# A nanobody against a MoaD/ThiS family protein

A phenylalanine sat on a loop of the target, a MoaD/ThiS family protein from a Spirochaetota bacterium, with a tyrosine and several arginines and lysines nearby. A nanobody was modelled against this site. Its structures and the effects of its edits, however plausible, were computed and not measured.

Target sequence: MFKKKEIEIKVKLYSGLHKDASIDRYNPDEGYILKIPKGSRVRYVVKQLGLPDIYSLAYFCNGQRIGIFTKLREGDELSCFRPSGGG

Starting nanobody: QVQLVESGGGLVQAGDSLRLSCAASGLNDNIRVMGWFRQAPGREREFVASINLRSDSTYGTDSVKGRFAISRDNAKNTMYLQMNSLKPEDTAVYYCAADSIYSTGDEDIYWGQGTQVTVSS

The predicted pose of the binder on its target:
Amino acid sequence: MFKKKEIEIKVKLYSGLHKDASIDRYNPDEGYILKIPKGSRVRYVVKQLGLPDIYSLAYFCNGQRIGIFTKLREGDELSCFRPSGGG
Amino acid sequence: QVQLVESGGGLVQAGDSLRLSCAASGLNDNIRVMGWFRQAPGREREFVASINLRSDSTYGTDSVKGRFAISRDNAKNTMYLQMNSLKPEDTAVYYCAADSIYSTGDEDIYWGQGTQVTVSS
Repeated sequence: MFKKKEIEIKVKLYSGLHKDASIDRYNPDEGYILKIPKGSRVRYVVKQLGLPDIYSLAYFCNGQRIGIFTKLREGDELSCFRPSGGG
Repeated sequence: QVQLVESGGGLVQAGDSLRLSCAASGLNDNIRVMGWFRQAPGREREFVASINLRSDSTYGTDSVKGRFAISRDNAKNTMYLQMNSLKPEDTAVYYCAADSIYSTGDEDIYWGQGTQVTVSS
């Protein structure tokens, strides 16, 4: 019988994004561990963290470029970057 | 409210092209991205491509890279998916989607009703 409806992911914030996030403490070496509903997409996470300009950020999962609608899975590492140079 | 209506689906042969349309109504400045998803029988709905409504930058998954192109016509509030070199594996119901800056859960994504694309070998 299972009742677990959440998954655990790690979020790494680059480009100074940790300063904008709704997080009390952020360790850049460990990232931020977050439990989210199973089936959640990038959009859910980045909105919960309160990141600015989420539709302009670059997102990667386990080294691969992904989009804001991409579904996350147990154990994924989501990396968020502010685009360089131009906004 | 936001309403999305897909059209342009149909039955085609492998190698053919097809263009899907998504007519959007009720859009406001809070809707920042639109996209296409598809769902084949017995499979989960999967993301295909998206377009940022401010910058027009696009993103598409590897399975359709080089074959499908997402675009839009701002004057008509219409998004398109140009599908080239269609394969039987592309057979699915295709859904238009939109996301607001204020919605958070997946249940808050705006969905169209879908349009069937069937690619015969």

Residues were numbered sequentially along each chain, without an antibody numbering scheme. The binder's Val33, Phe37, Phe47 and Ser50 surrounded that phenylalanine, the target's Phe69, while CDR3 lay along the helix carrying the target's Arg43 and Lys47. This design was the first running best.

## CDR3 and the basic helix

The first mutant carried Asp99→Thr in CDR3. The aspartate had formed salt bridges with the target's Arg43 and Lys47, hydrogen-bonded to its Tyr55 and rested against its Phe69. The edit was predicted to impair binding severely, and no reliable pose emerged. Threonine has no charge, so it probably could not hold the basic side chains together as the carboxylate had.

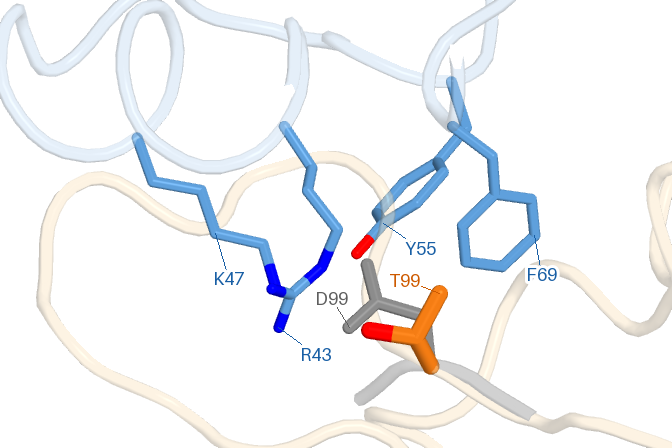
Asp99→Thr beside the target's Arg43, Lys47, Tyr55 and Phe69, with the old side chain gray, the new one orange and target residues blue. Dashes in these pictures mark polar contacts in a single prediction; a bond that most other predictions lack is treated as absent in the text.

Next door, Ser100→Lys replaced a residue whose backbone hydrogen-bonded to the target's Lys47 and Tyr55. Predicted binding was impaired, and the complex became uncertain. Lysine retains the same backbone groups, so the contacts did not explain the loss.

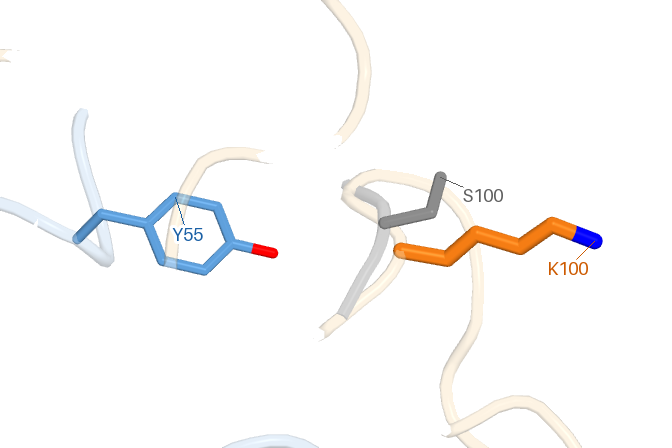
Ser100→Lys near the target's Tyr55.

Tyr59→Leu/Ser100→Ala/Thr104→Ser/Asp106→Arg spanned CDR2 and CDR3. The binder's Tyr59 had lain along the target's Arg65, Ile66 and Gly67, hydrogen-bonding to the Arg65 backbone. Ser100 and Thr104 had bonded to the basic helix through their backbones, and Asp106 had paired with the target's Arg41 and Arg43. A large impairment of binding was predicted, with no dependable pose. Reversing a charge beside arginines was a plausible cause, although no edit was tested alone.

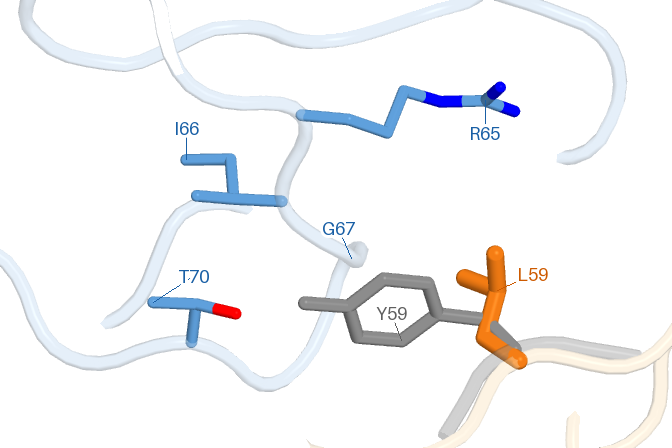
Tyr59→Leu beside the target's Arg65, Ile66, Gly67 and Thr70.

Val33→Met/Asp99→Thr combined the aspartate replacement with an edit in CDR1, where valine had touched the target's Tyr55 and Phe69. The pair was predicted to impair binding greatly and gave no convincing complex. The threonine alone had done as much, so little could be learned about the methionine.

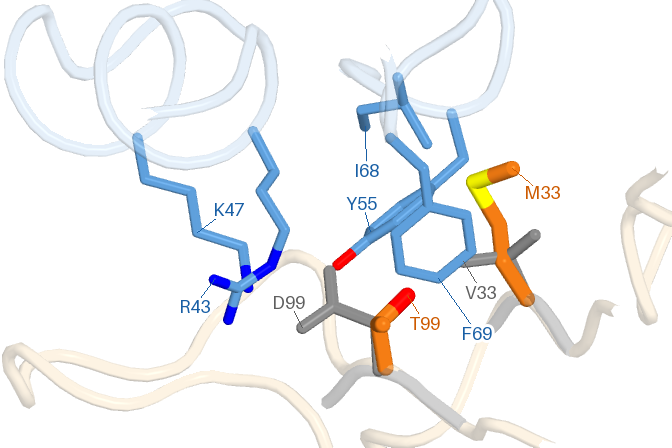
Val33→Met/Asp99→Thr among the target's Arg43, Lys47, Tyr55, Ile68 and Phe69.

Ser100→Arg/Ile109→Leu revisited the serine and changed a CDR3 isoleucine that leaned on the target's Arg43 and Phe69. Predicted binding was essentially unchanged, and the starting design remained the running best. Both new residues kept the old contacts. Elsewhere, the binder's Asp99 settled against target Tyr55, while Tyr59 lost its hydrogen bond and Asp106 its salt bridge to target Arg43. Since arginine was tolerated here, size or charge alone seemed unlikely to explain the earlier lysine result.

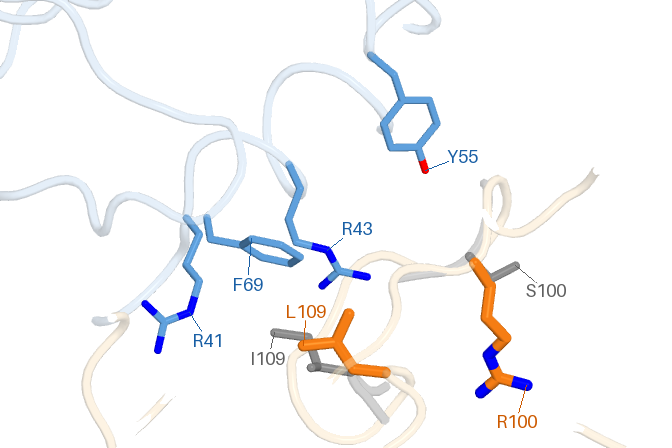
Ser100→Arg/Ile109→Leu with the target's Arg41, Arg43, Tyr55 and Phe69.

## The face formed by the target's Tyr44, Lys47 and Gln48

In Ser57→Arg/Ile101→Trp/Thr104→Glu/Gly105→Asp, the CDR2 serine had lacked a steady partner, and Ile101 had touched the target's Tyr55. Thr104 and Gly105 had offered backbone hydrogen bonds to target Arg43, with Thr104 also meeting Lys47. Binding was predicted to be badly impaired, and the nanobody found no settled position. The bulky tryptophan or the new acids may have disturbed CDR3; complementary charge was apparently not enough.

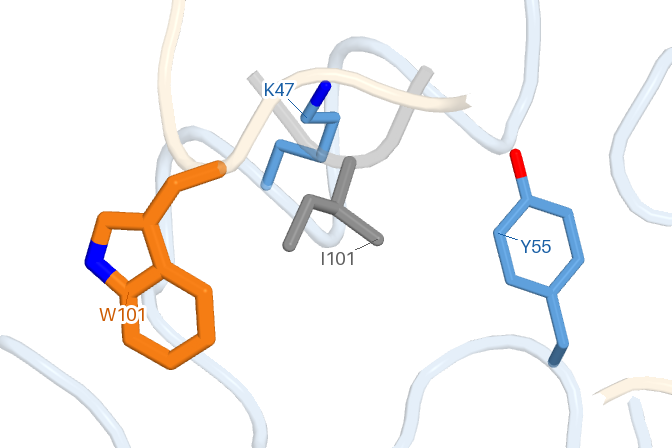
Ile101→Trp near the target's Lys47 and Tyr55.

Gly105→Tyr/Ile109→Pro replaced the same glycine, along with the isoleucine beside the target's Arg43 and Phe69. This mutant was predicted to improve binding greatly and became the running best. The new tyrosine lay against the target's Tyr44, Lys47 and Gln48, whereas the proline only grazed Arg43. The binder's Thr104 largely withdrew and Asp106 no longer packed against target Arg41, but framework Arg45 and CDR3 Glu107 gained backbone hydrogen bonds to target Arg41 and Arg43, respectively. The ring probably covered surface that glycine could not reach, and proline may have stiffened the loop, but their contributions were not separated.

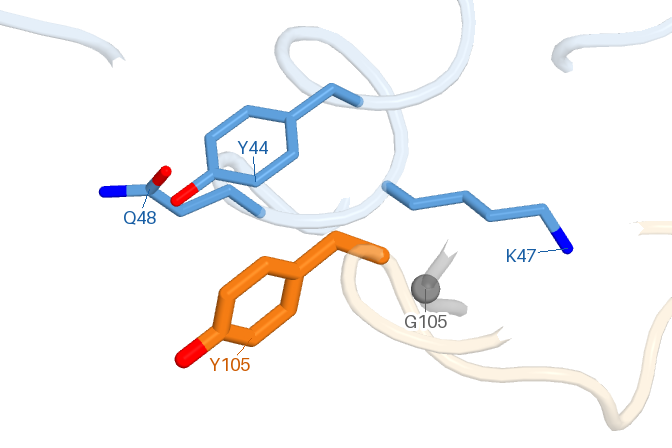
Gly105→Tyr against the target's Tyr44, Lys47 and Gln48.

Ser103→Lys altered a CDR3 serine that now hydrogen-bonded to the target's Arg43 and Lys47, reaching the latter through its backbone as well. The model predicted improved binding, and the lysine joined the running best. Only the backbone bond to Lys47 remained, so the contacts offered no reason for the gain. The serine hydroxyl appeared dispensable.

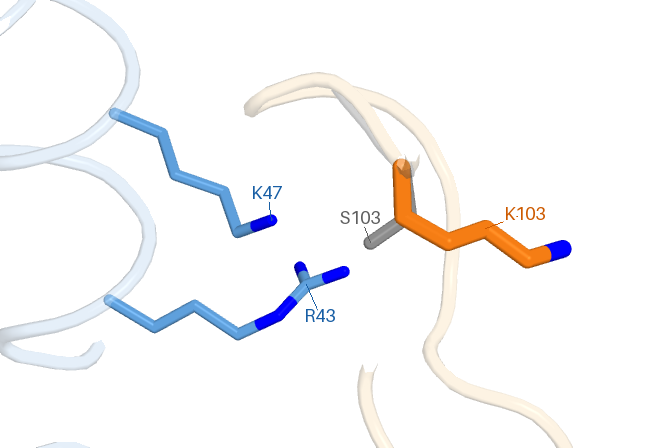
Ser103→Lys near the target's Arg43 and Lys47.

## The target's Arg65 loop and the flanks of CDR3

Tyr59→Gly/Pro109→Ser changed the CDR2 ring resting on the target's Ile66 and Gly67, and the proline that brushed its Arg43. The prediction was a steep impairment of binding, without a trustworthy pose. Glycine would leave the target loop uncovered and serine could loosen CDR3, so either edit might have been responsible.

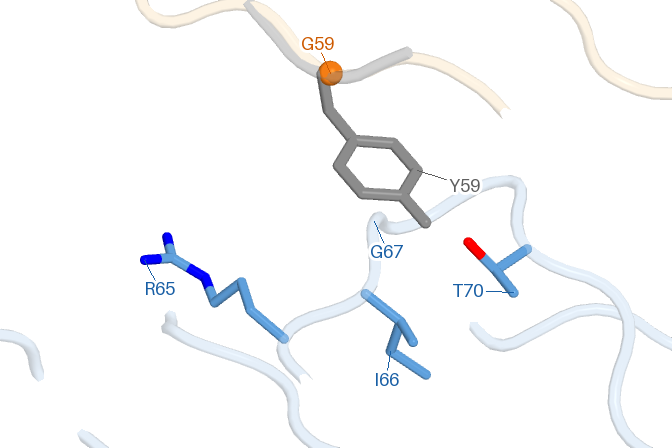
Tyr59→Gly beside the target's Arg65, Ile66, Gly67 and Thr70.

Asp108→Tyr affected a CDR3 residue in only marginal contact with the target's Arg43. It was predicted to impair binding heavily, leaving the complex unresolved. So faint a contact did not account for this. The aspartate may have supported the loop's shape or helped offset the site's positive charge.

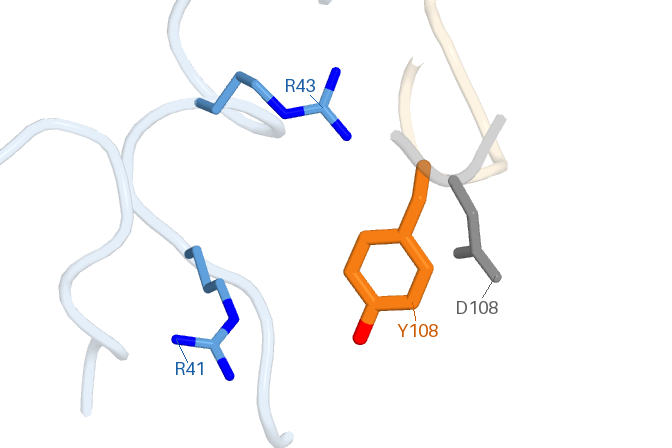
Asp108→Tyr near the target's Arg41 and Arg43.

Tyr59→Ser/Asp99→Met/Tyr105→Leu/Glu107→Asp reached across the interface. It replaced the ring on the target's Ile66 and Gly67, the acid bridging its Arg43 and Lys47, the ring on its Tyr44, Lys47 and Gln48, and a residue whose backbone bonded to Arg43. Predicted binding was severely impaired, and no firm pose remained. Losing the charge of Asp99 might have sufficed, judging by the threonine mutant.

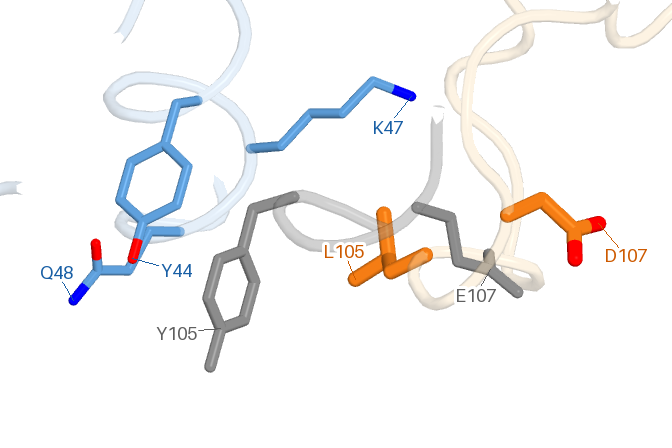
Tyr105→Leu/Glu107→Asp with the target's Tyr44, Lys47 and Gln48.

Ser57→Arg/Tyr105→Pro exchanged the serine without a steady partner and the tyrosine covering the target's helix. Together they were predicted to impair binding sharply. Proline still touched the target's Tyr44, Lys47 and Gln48, while the arginine approached the like-charged target Arg65. Proline offers less surface than tyrosine and restricts the backbone, so reaching the same partners need not have meant fitting them equally well.

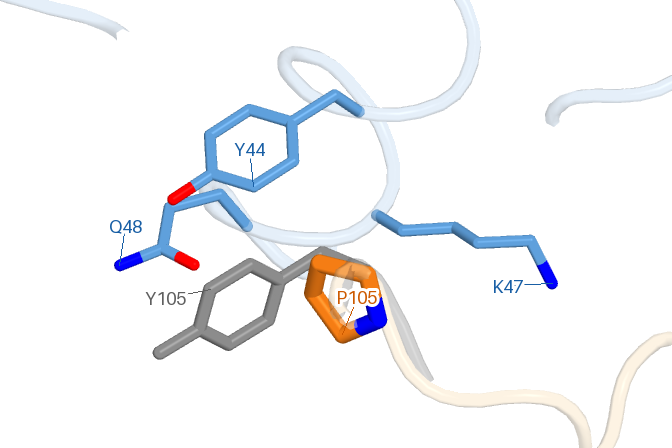
Tyr105→Pro against the target's Tyr44, Lys47 and Gln48.

## Around the target's Tyr55

Tyr102→Thr trimmed a CDR3 side chain with no lasting target contact. It made no appreciable difference to predicted binding and was not carried forward. Threonine likewise stayed clear of the target, although the binder's Asp99 regained contact with target Phe69. This ring apparently contributed little.

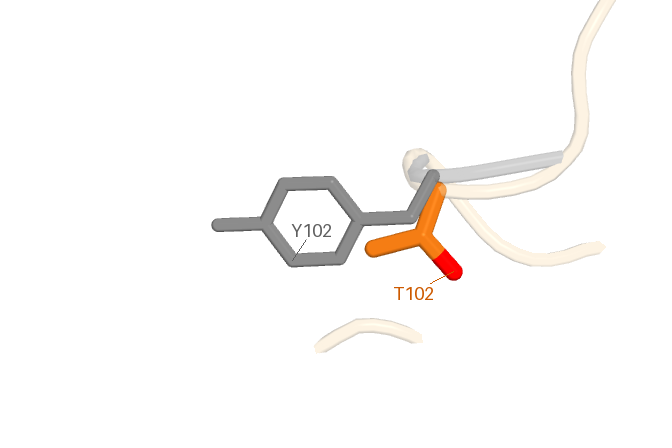
Tyr102→Thr, with no target residue close enough to be drawn.

Ser100→Arg/Ile101→Val/Lys103→Gly/Tyr105→Asp rewrote much of CDR3. Ser100 and Lys103 had bonded to the target's Lys47 through their backbones, Ser100 and Ile101 had met its Tyr55, and Tyr105 had covered its Tyr44, Lys47 and Gln48. The set was predicted to impair binding greatly, and its placement was uncertain. Loss of the aromatic cover was one likely contributor, alongside extra flexibility from glycine.

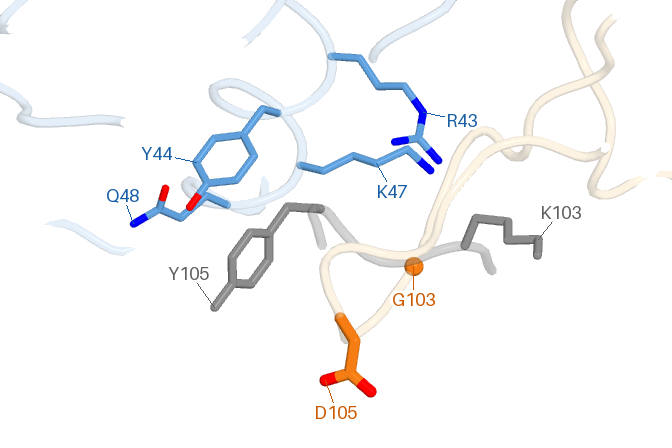
Lys103→Gly/Tyr105→Asp with the target's Arg43, Tyr44, Lys47 and Gln48.

Leu53→Val/Ser57→Arg/Ile101→Pro/Thr104→Gly changed CDR2 residues without steady contacts, the isoleucine on the target's Tyr55, and a threonine that skimmed its Arg43 and Lys47. Binding was predicted to improve, making this the running best with all its edits. Proline kept the Tyr55 contact, glycine remained marginal, and valine made no steady contact. The binder's Arg57 and Tyr59 lay against target Arg65, while Val33 reached target Ile68 and Ala97 met target Phe69. Proline and glycine may have favored a better-fitting turn, though no edit could be credited alone. Because Arg57 was accommodated despite its charge, the earlier Ser57→Arg/Tyr105→Pro loss more likely came from replacing the tyrosine.

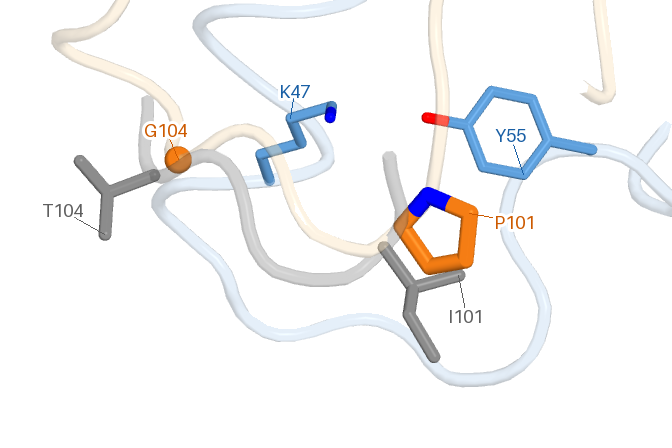
Ile101→Pro/Thr104→Gly near the target's Lys47 and Tyr55.

Gly35→Ser/Tyr59→Thr/Gly104→Arg/Glu107→Leu enlarged the glycines lightly touching the target's Phe69 and basic helix, respectively. It also replaced the ring along the target's Arg65 loop and the glutamate whose backbone bonded to target Arg43. A major impairment of binding was predicted, with no credible pose. Crowding, added positive charge and loss of the ring were all possible causes.

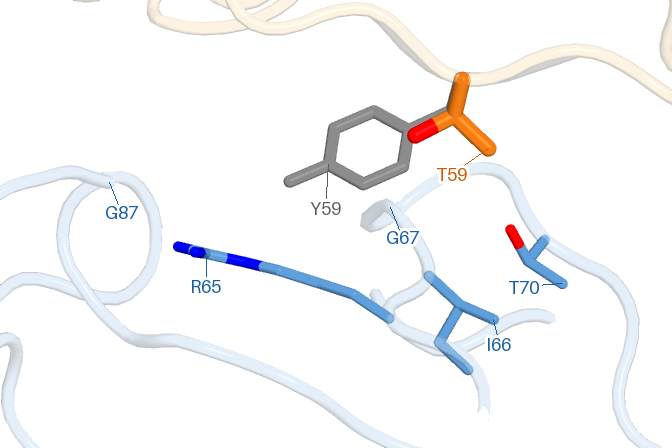
Tyr59→Thr beside the target's Arg65, Ile66, Gly67, Thr70 and Gly87.

## The whole interface

The overall best design carried Leu53→Val/Ser57→Arg/Ile101→Pro/Ser103→Lys/Thr104→Gly/Gly105→Tyr/Ile109→Pro. Its interface was modelled with confidence, and it was predicted to bind far better than the starting nanobody.

Final nanobody: QVQLVESGGGLVQAGDSLRLSCAASGLNDNIRVMGWFRQAPGREREFVASINVRSDRTYGTDSVKGRFAISRDNAKNTMYLQMNSLKPEDTAVYYCAADSPYKGYDEDPYWGQGTQVTVSS

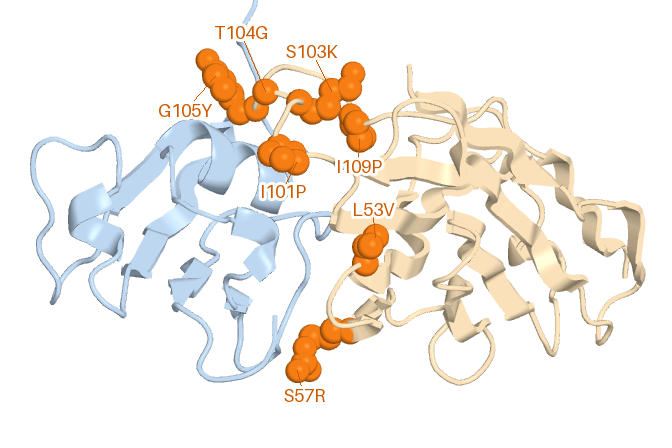
The whole final complex, with the target pale blue, the binder pale orange and side chains that differ from the start as orange spheres.

The predictions favored an acid at binder position 99, between the target's Arg43 and Lys47, supported by backbone hydrogen bonds from positions 100, 103 and 107. They favored tyrosine at 105 over the target's Tyr44, Lys47 and Gln48, and tyrosine at 59 along its Arg65 loop, although both were only ever edited together with other positions. The best design also surrounded the target's Phe69 with mostly nonpolar residues, including Val33, Phe37, Phe47 and Pro109, and placed Pro101 against target Tyr55. At the edges, the binder's Arg32 and Glu44 paired with the target's Asp53 and Lys71, respectively.

The predictions argued against neutralizing the binder's Asp99, replacing Asp108 with tyrosine, placing lysine at 100, or shrinking the rings at 59 and 105. Charge alone was a poor guide on this basic surface: lysine at 103 was favored, whereas both mutants with aspartate at 105 were predicted to bind far worse.